Side-chain changes in a helical minibinder against a PilZ domain

The target is a PilZ domain-containing protein from Gammaproteobacteria. Its site combines hydrophobic strand residues with polar neighbours and a proline-rich loop. All structures and effects described here are computed, and none rests on a binding measurement.

Target sequence: MSSDRRAYLRTALNAKVRVTHPTLGERVYNTRDISDGGVFVVSEEGERPNIGDRVQVQVQGLPVPAPILDMEVVRMTVDGFGLQFVNE

Starting binder, 89 residues: QEEEEEIEQMKEFLDVIKEMAEEEPEEALAILRLAMKAFERYYRRARRRLIRAMLLGEEDEEEARERFEEIEEIMREAYDLLYEIARLQ

Predicted complex (target, then binder):
């Protein structure tokens, strides 16, 4: 529970994000948390891209478009998948 | 050009975050932290473009400098907002 407090700050984010995959299309997911390293989104097993996939992520629900984030799928769990920022 | 559109979108986005922070500061902070990663990439791209214009003598140095200075100001505003919201949490 407390083991990750020193590496980065994790903030609960109860928002929706659109994840756009180059071949699978777009899908909206609820986020669970964010950190300096990435975003975790909630999904069921059959609604996911694959580890290693590059996707664009955009926060939804704002009156103006949020910036589009380039991210990579780096982790899968029973609850969803984790995305990491692509640095370039 | 696309950098001008990005700059305008950054400004509009920050205005929305300011308003959101009055009612939902934790959500505003989280969303702004995500957006800062995109803003930092925009900043590095603009800086690289300006440096190349200066070193290579390209005709668009004045334009590259103007765009970089606009993004620099927006980045200062974004970091000030991020710090302000975080301080109140």
């Amino acid at each position: 529970m407390s083991s990750d407090r020193r590496a980065y700050l994790r903030t609960a984010l109860n928002a929706k994000v659109r994840v756009t995959h180059p071949t699978l299309g777009e899908r909206v997911y609820n986020t669970r948390d964010i950190s300096d390293g990435g975003v975790f989104v909630v999904s069921e097993e059959g609604e996911r891209p694959n580890i290693g996939d590059r996707v664009q992520v955009q926060v939804q629900g704002l009156p103006v478009p949020a910036p589009i984030l380039d991210m990579e799928v780096v982790r899968m769990t029973v609850d969803g998948f984790g995305l990491q920022f692509v640095n370039e | 050009q696309e950098e001008e559109e990005e700059i305008e979108q950054m400004k509009e986005f920050l205005d929305v975050i300011k308003e959101m922070a009055e009612e939902e500061p934790e959500e505003a902070l989280a969303i702004l932290r995500l957006a800062m990663k995109a803003f930092e990439r925009y900043y590095r791209r603009a800086r690289r473009r300006l440096i190349r214009a200066m070193l290579l003598g390209e005709e668009d140095e004045e334009e590259a400098r103007e765009r970089f200075e606009e993004i620099e100001e927006i980045m200062r505003e974004a970091y000030d907002l991020l710090y302000e919201i975080a301080r109140l949490q």

In the starting model, the binder's first helix lays Phe13 and Val16 against the target loop from Leu62 to Pro67. On its second helix, Ile31 meets target Val59 and Leu62, and Leu34 sits among target Ile34, Val39, Leu69 and Phe85. Every change is made to the binder, and each design is built on and compared with the best so far, called the working design.

Ala30Tyr/Leu34Val is predicted to impair binding severely. On the second helix, Ala30 rests against target Leu13 and Ile34, whereas the much larger tyrosine only grazes Ile34. The shorter valine keeps target Ile34 and Leu69 but loses Val39 and Phe85. Too much bulk at one position and too little reach at the other may both contribute.

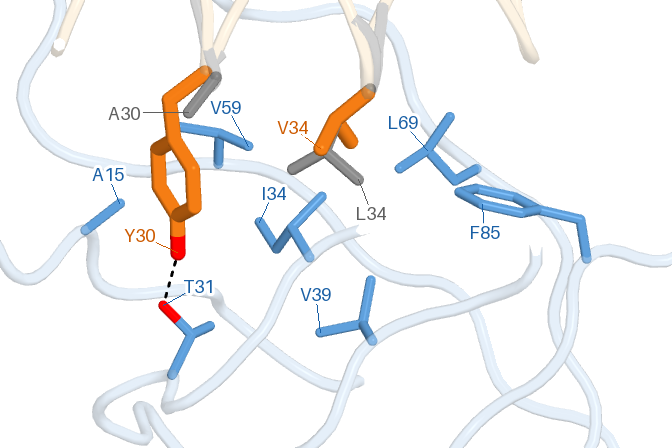
Ala30Tyr/Leu34Val near target Ile34, Val39, Leu69 and Phe85, with old side chains gray, new ones orange and target residues blue. Throughout, dashed lines are the polar contacts of just the one model drawn; only those that persist from model to model count as bonds in the text.

Following Glu12His/Ala38Tyr/Tyr42Trp, the complex is predicted to be about equally stable. His12 and Tyr38 turn glancing contacts into closer ones with target Val64 and Pro67, respectively, while Trp42 finds no lasting partner. Binder Met10 gains target Pro67, but binder Ile31 and Phe39 lose their loop contacts, so the larger rings seem merely to redistribute the packing.

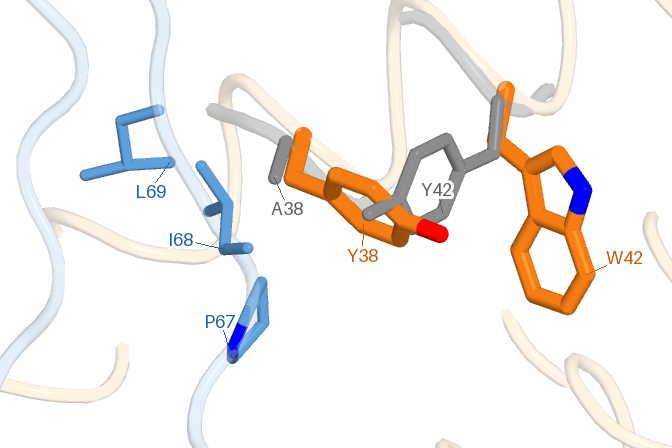
Ala38Tyr and Tyr42Trp with target Pro67, Ile68 and Leu69.

For the Leu29Phe/Lys37His variant, the predicted result is a gain in binding, and it becomes the working design. Position 29 makes no sustained contact before or after, and His37 lies against target Phe85 as the lysine did. A histidine ring may suit that aromatic neighbour better than a flexible, charged chain, but the contacts do not explain the gain or assign it to either change.

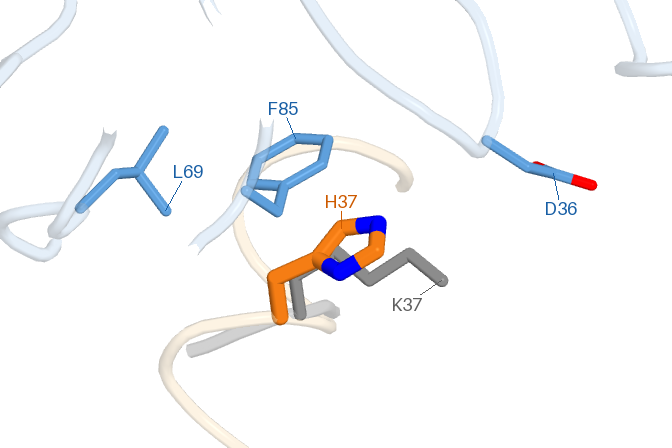
Lys37His with target Asp36, Leu69 and Phe85.

The Arg33Tyr/Leu34Met variant is expected to bind about as well as the working design. Binder Arg33 hydrogen-bonds to target Leu9 and Thr11 and forms a salt bridge with Asp36; tyrosine replaces these with packing and a backbone hydrogen bond at Asp36. The flexible Met34 adds target Val39, Val59 and Leu69 to the leucine's current partners, without net benefit.

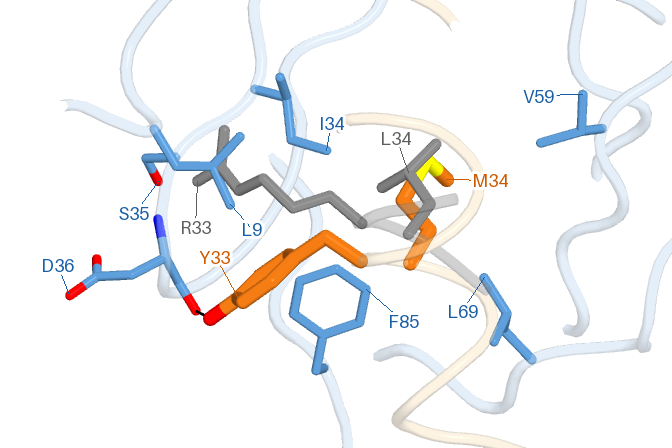
Arg33Tyr/Leu34Met with target Leu9, Ile34, Asp36, Val59, Leu69 and Phe85.

Leu34Phe/Phe39Leu/Arg41Tyr greatly weakens predicted binding. Phe34 reaches further across the hydrophobic patch, as far as target Val57 and Met71. However, Leu39 loses target Pro67, and Tyr41 gives up the arginine's salt bridges to target Asp70 and Glu88. The rigid ring at 34 may crowd the site, though the losses elsewhere could also be responsible.

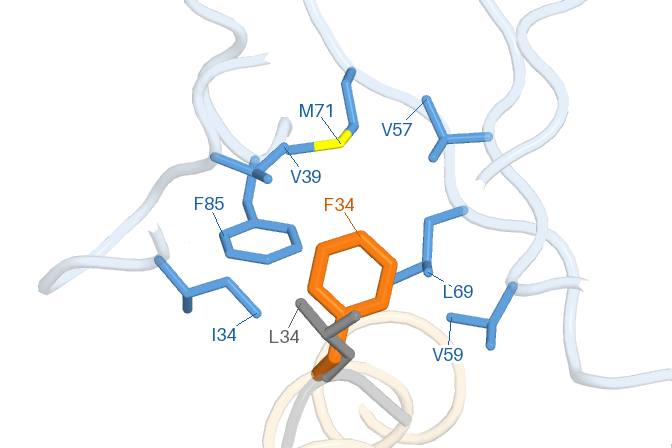
Leu34Phe with target Ile34, Val39, Val57, Val59, Leu69, Met71 and Phe85.

Following Ala30Ile/Arg41Trp, the modelled complex is less stable. Ile30 keeps target Ile34 but loses Leu13, and binder Arg33 loses its hydrogen bond to target Thr11. Trp41 only brushes target Glu88 and cannot form salt bridges. One reading is that a larger residue at 30 displaces the helix from the strands.

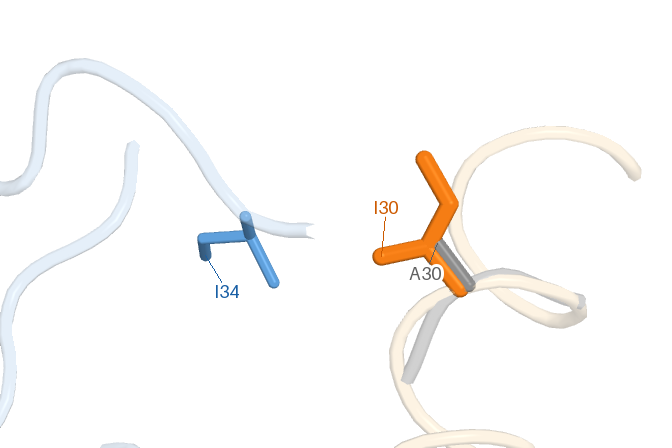
Ala30Ile beside target Ile34, with the old binder laid onto the new pose.

With Val16Tyr/Leu34Ile, the predicted result is a loss of binding relative to the working design. On the first helix, Tyr16 keeps target Pro63 but exchanges Val64 for Leu62. Binder Ile34 retains target Ile34 and Phe85 and adds Leu69. The contacts offer no clear cause, although branching close to the backbone, as in isoleucine and valine, generally suits a helix less well.

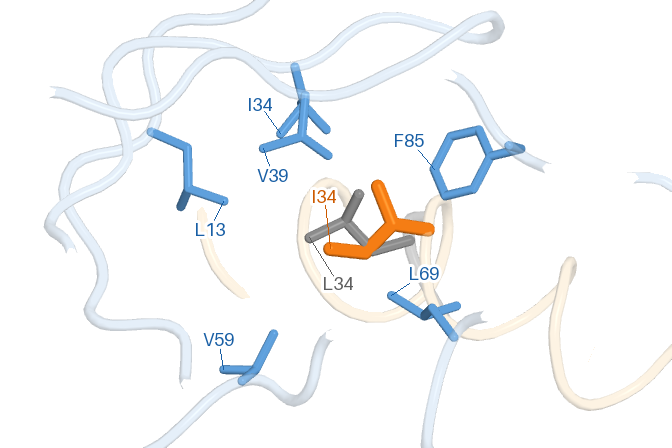
Leu34Ile with target Leu13, Ile34, Val39, Val59, Leu69 and Phe85.

The Ala30Val/His37Arg variant is predicted to bind less avidly than the working design. Val30 keeps the alanine's partners, target Leu13 and Ile34, while Arg37 stays against target Phe85 and adds a hydrogen bond to the Asp36 backbone. Since these contacts are preserved, the cost may lie in a tight fit at 30 or in giving up the histidine ring.

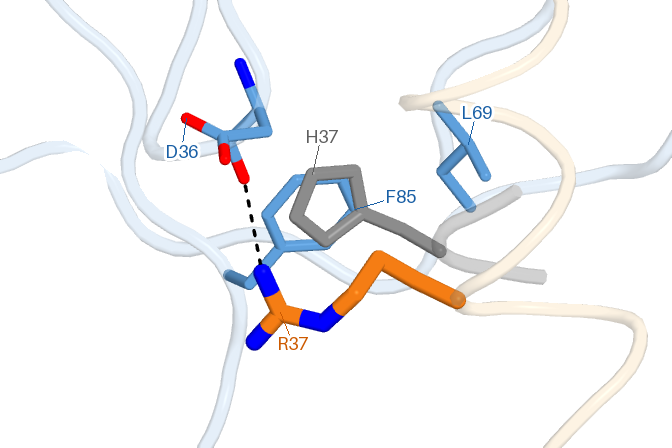
His37Arg with target Asp36, Leu69 and Phe85.

Glu12Tyr/Ala38Leu/Arg41Val is expected to impair binding severely. The binder can no longer be placed reliably, so its new contacts cannot be read. Previously, Glu12 and Ala38 lay at the margin of the target's proline-rich loop, and Arg41 paired with target Asp70 and Glu88. Valine cannot make such pairs, but no single change can be blamed.

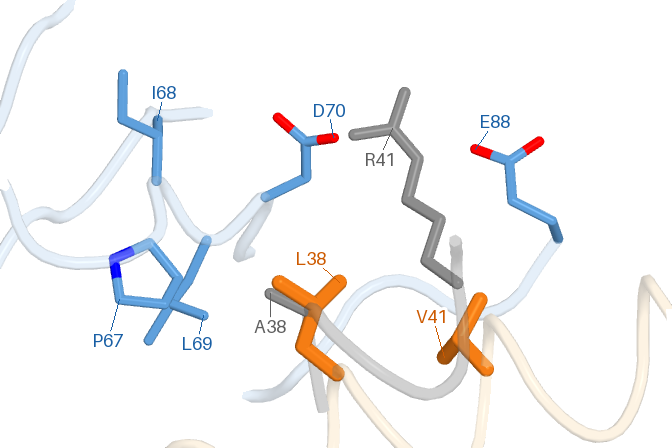
Ala38Leu and Arg41Val with target Pro67, Ile68, Leu69, Asp70 and Glu88.

Following Glu27Gln/Ala30Gly/Ala86Arg, the complex is predicted to be more stable, and this becomes the working design. Gln27 hydrogen-bonds to the backbone of target Asn14, where glutamate only skimmed Leu13; unlike a carboxylate, its amide can donate such a bond. Gly30 makes only light contact with target Leu13 and Ile34, and binder Phe29 and Arg33 now reach target Tyr8. Removing the methyl group may let the helix settle closer, though no change is tested alone. Arg86, on the third helix, stays clear of the target.

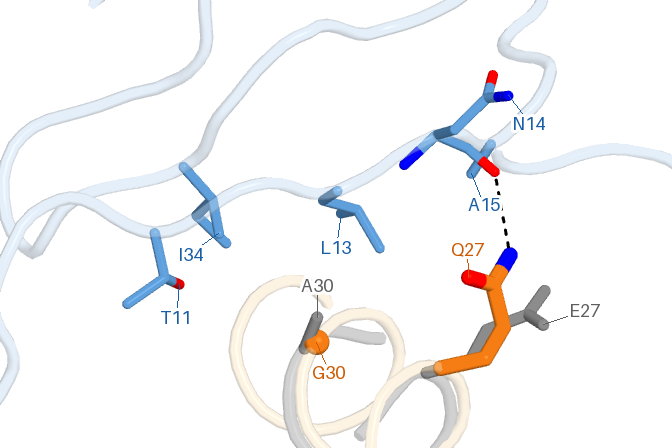
Glu27Gln and Ala30Gly with target Thr11, Leu13, Asn14, Ala15 and Ile34.

For Met10Tyr/Leu56Gly, the predicted result is parity with the working design. Tyr10 reaches target Pro67, which the methionine does not hold, and position 56 remains outside the interface. Binder Arg44 gains target Asn87, while the contacts with target Tyr8 disappear. These peripheral exchanges appear to balance or to matter little.

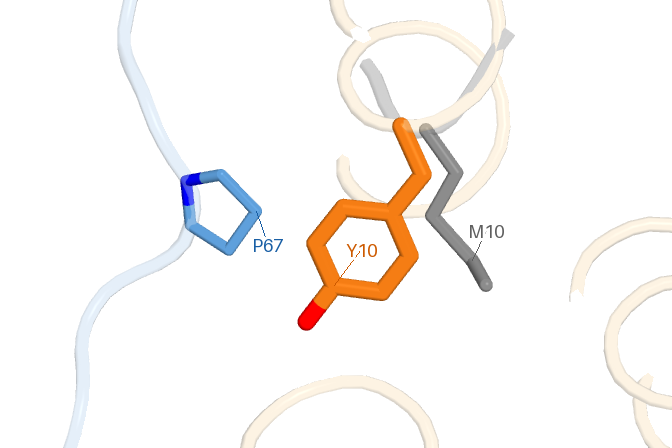
Met10Tyr beside target Pro67.

The Lys11Arg/Leu34Met variant is expected to bind about as avidly as the working design. Neither basic residue at 11 engages the target. Met34 gains target Val39 and Val59 but releases Phe85, and the contacts with target Tyr8 again lapse. Methionine seems an adequate substitute for leucine in this hydrophobic patch.

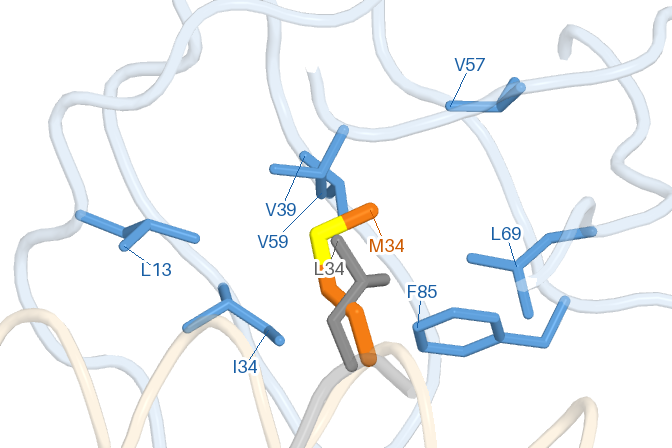
Leu34Met with target Ile34, Val39, Val59, Leu69 and Phe85.

Met10Tyr/Arg33Tyr/Phe39Ile is predicted to impair binding. Tyr10 gains target Pro67 as Ile39 loses it, and binder Ala38 parts from target Leu69. Tyr33 lies against target Ile34, Ser35 and Asp36 without the arginine's hydrogen bonds or salt bridge. Both tyrosines are tolerated in other combinations, so the cost may come from loosening the polar edge and the loop contact together.

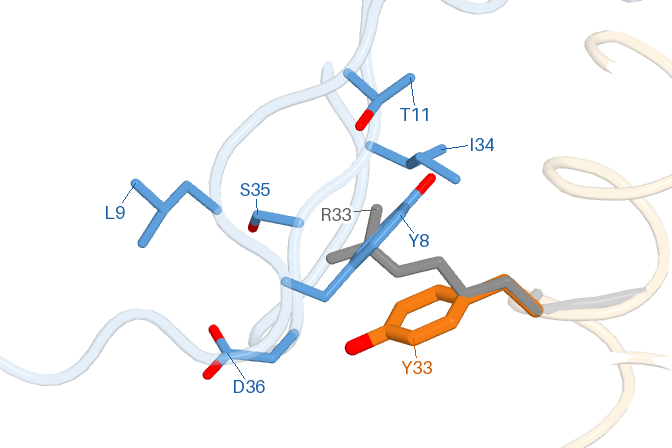
Arg33Tyr with target Tyr8, Leu9, Thr11, Ile34, Ser35 and Asp36.

Following Glu3Asp/Leu34Met/Tyr79Arg, the modelled complex is about equally stable. Positions 3 and 79 lie away from the target. Met34 spreads to target Leu13, Val39 and Val59 at the expense of Phe85, and the contacts with target Tyr8 are lost. Once more, the wider reach of methionine brings no evident advantage.

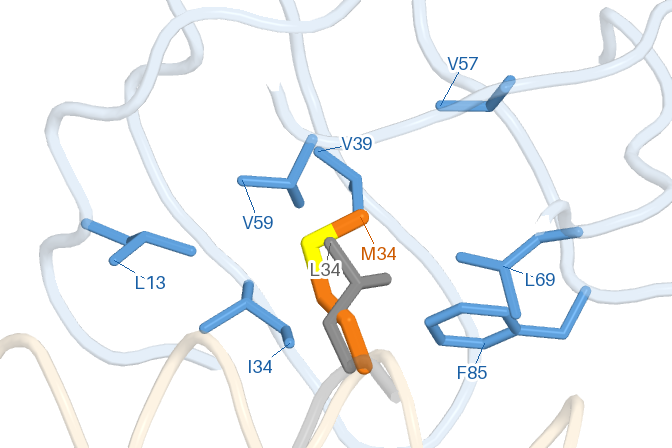
Leu34Met with target Leu13, Ile34, Val39, Val59, Leu69 and Phe85.

For Met20Arg/Gly30Gln/His37Asn, the prediction is weaker binding than that of the working design. Arg20 hydrogen-bonds to the backbone of target Gly61, Gln30 presses against target Thr11, Leu13 and Ile34, and Asn37 keeps target Phe85. Meanwhile, binder Phe29 loses target Tyr8 and binder Ile31 loses target Leu62. The outcome fits limited room at 30, although the histidine is also removed.

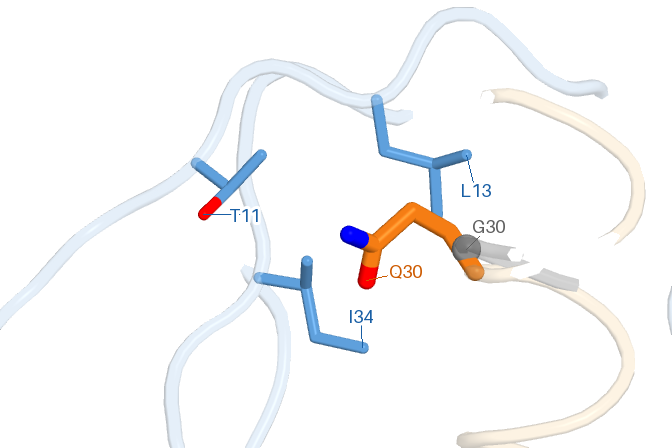
Gly30Gln with target Thr11, Leu13 and Ile34.

The Arg33Tyr/Leu34Met/Ala35Gly variant is expected to match the working design in binding. Tyr33 trades the arginine's polar network for a hydrogen bond to the target Asp36 backbone and packing that extends to Phe85. Met34 exchanges target Leu69 for Val39 and Val59, and Gly35 loosens the contact with target Pro67. New packing by binder Glu12 and Gln27 may help offset the losses.

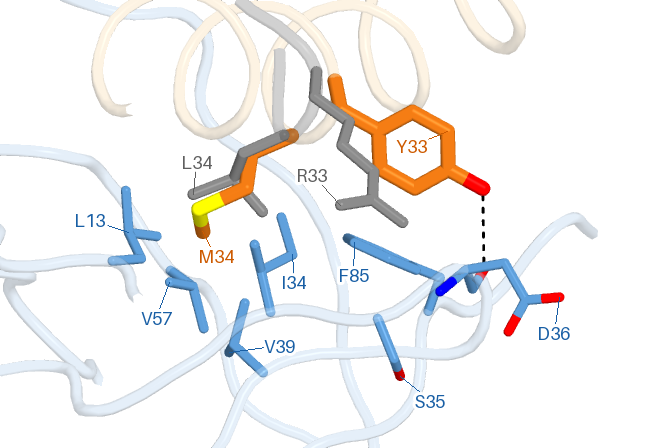
Arg33Tyr and Leu34Met with target Ile34, Ser35, Asp36, Val39 and Phe85.

Glu12Ala/Phe39Ile makes no appreciable difference to predicted binding. Ala12 sits more snugly against target Val64 than the glutamate does, while Ile39 retains only a trace of the phenylalanine's contact with target Pro67. Some contacts with target Tyr8 and Leu62 also lapse. The ring at 39 therefore appears dispensable in this setting.

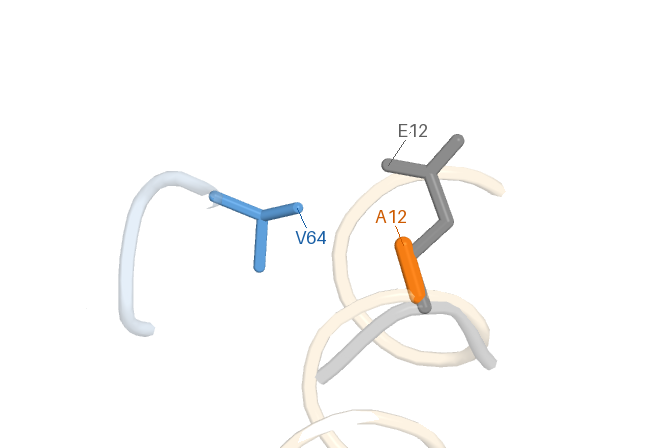
Glu12Ala beside target Val64.

Following Ala35Asp/Arg41Ala, the complex is predicted to be about as stable as before. Asp35 keeps the alanine's contact with target Pro67. Ala41 gives up both the salt bridge to target Asp70 and the hydrogen bond to the Ile68 backbone, and the contacts with target Tyr8 disappear. This suggests that the earlier losses involving position 41 reflect the particular replacements or their companion changes more than the missing charge.

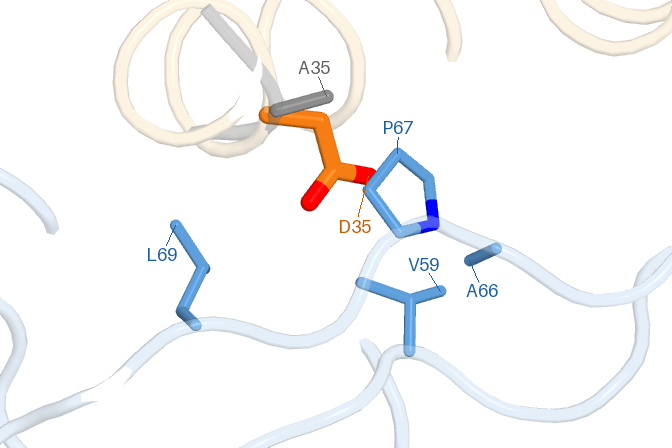
Ala35Asp with target Val59, Ala66, Pro67 and Leu69.

The best design overall carries Glu27Gln/Leu29Phe/Ala30Gly/Lys37His/Ala86Arg. Its interface is modelled with confidence, and it is predicted to bind better than the starting binder.

Final binder: QEEEEEIEQMKEFLDVIKEMAEEEPEQAFGILRLAMHAFERYYRRARRRLIRAMLLGEEDEEEARERFEEIEEIMREAYDLLYEIRRLQ

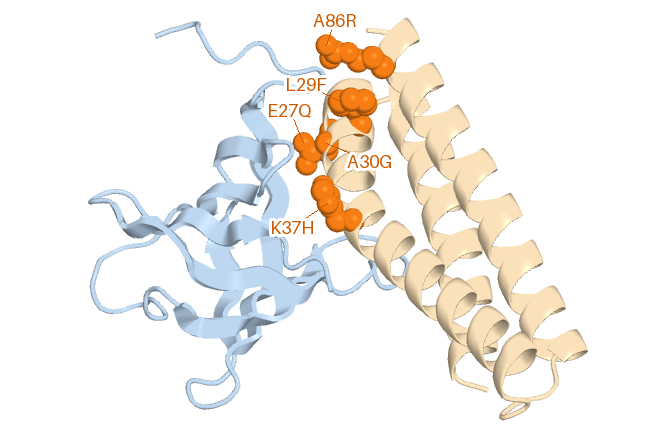
The final complex, with the target pale blue, the binder pale orange and side chains that differ from the start as orange spheres.

Against this target, the predictions favor a hydrophobic centre on the binder's second helix, with leucine or methionine at 34 facing target Ile34, Leu69 and their neighbours. Binder Phe13, Val16 and Ile31 cover the loop side, although Phe13 and Ile31 are never varied. The favored designs have glycine or alanine at 30 and histidine at 37 beside target Phe85, and the best adds Gln27 against the target Asn14 backbone and Phe29 near target Tyr8. Arginines at 33 and 41 complement target Asp36 and Asp70, but each can be replaced in some combinations.

The predictions disfavor anything larger than alanine at 30, valine, isoleucine or phenylalanine at 34, and aromatic residues or valine at 41, with the caveat that each appears only alongside other changes. Above all, they favor a close fit of the helix against the strands over extra contacts from larger side chains.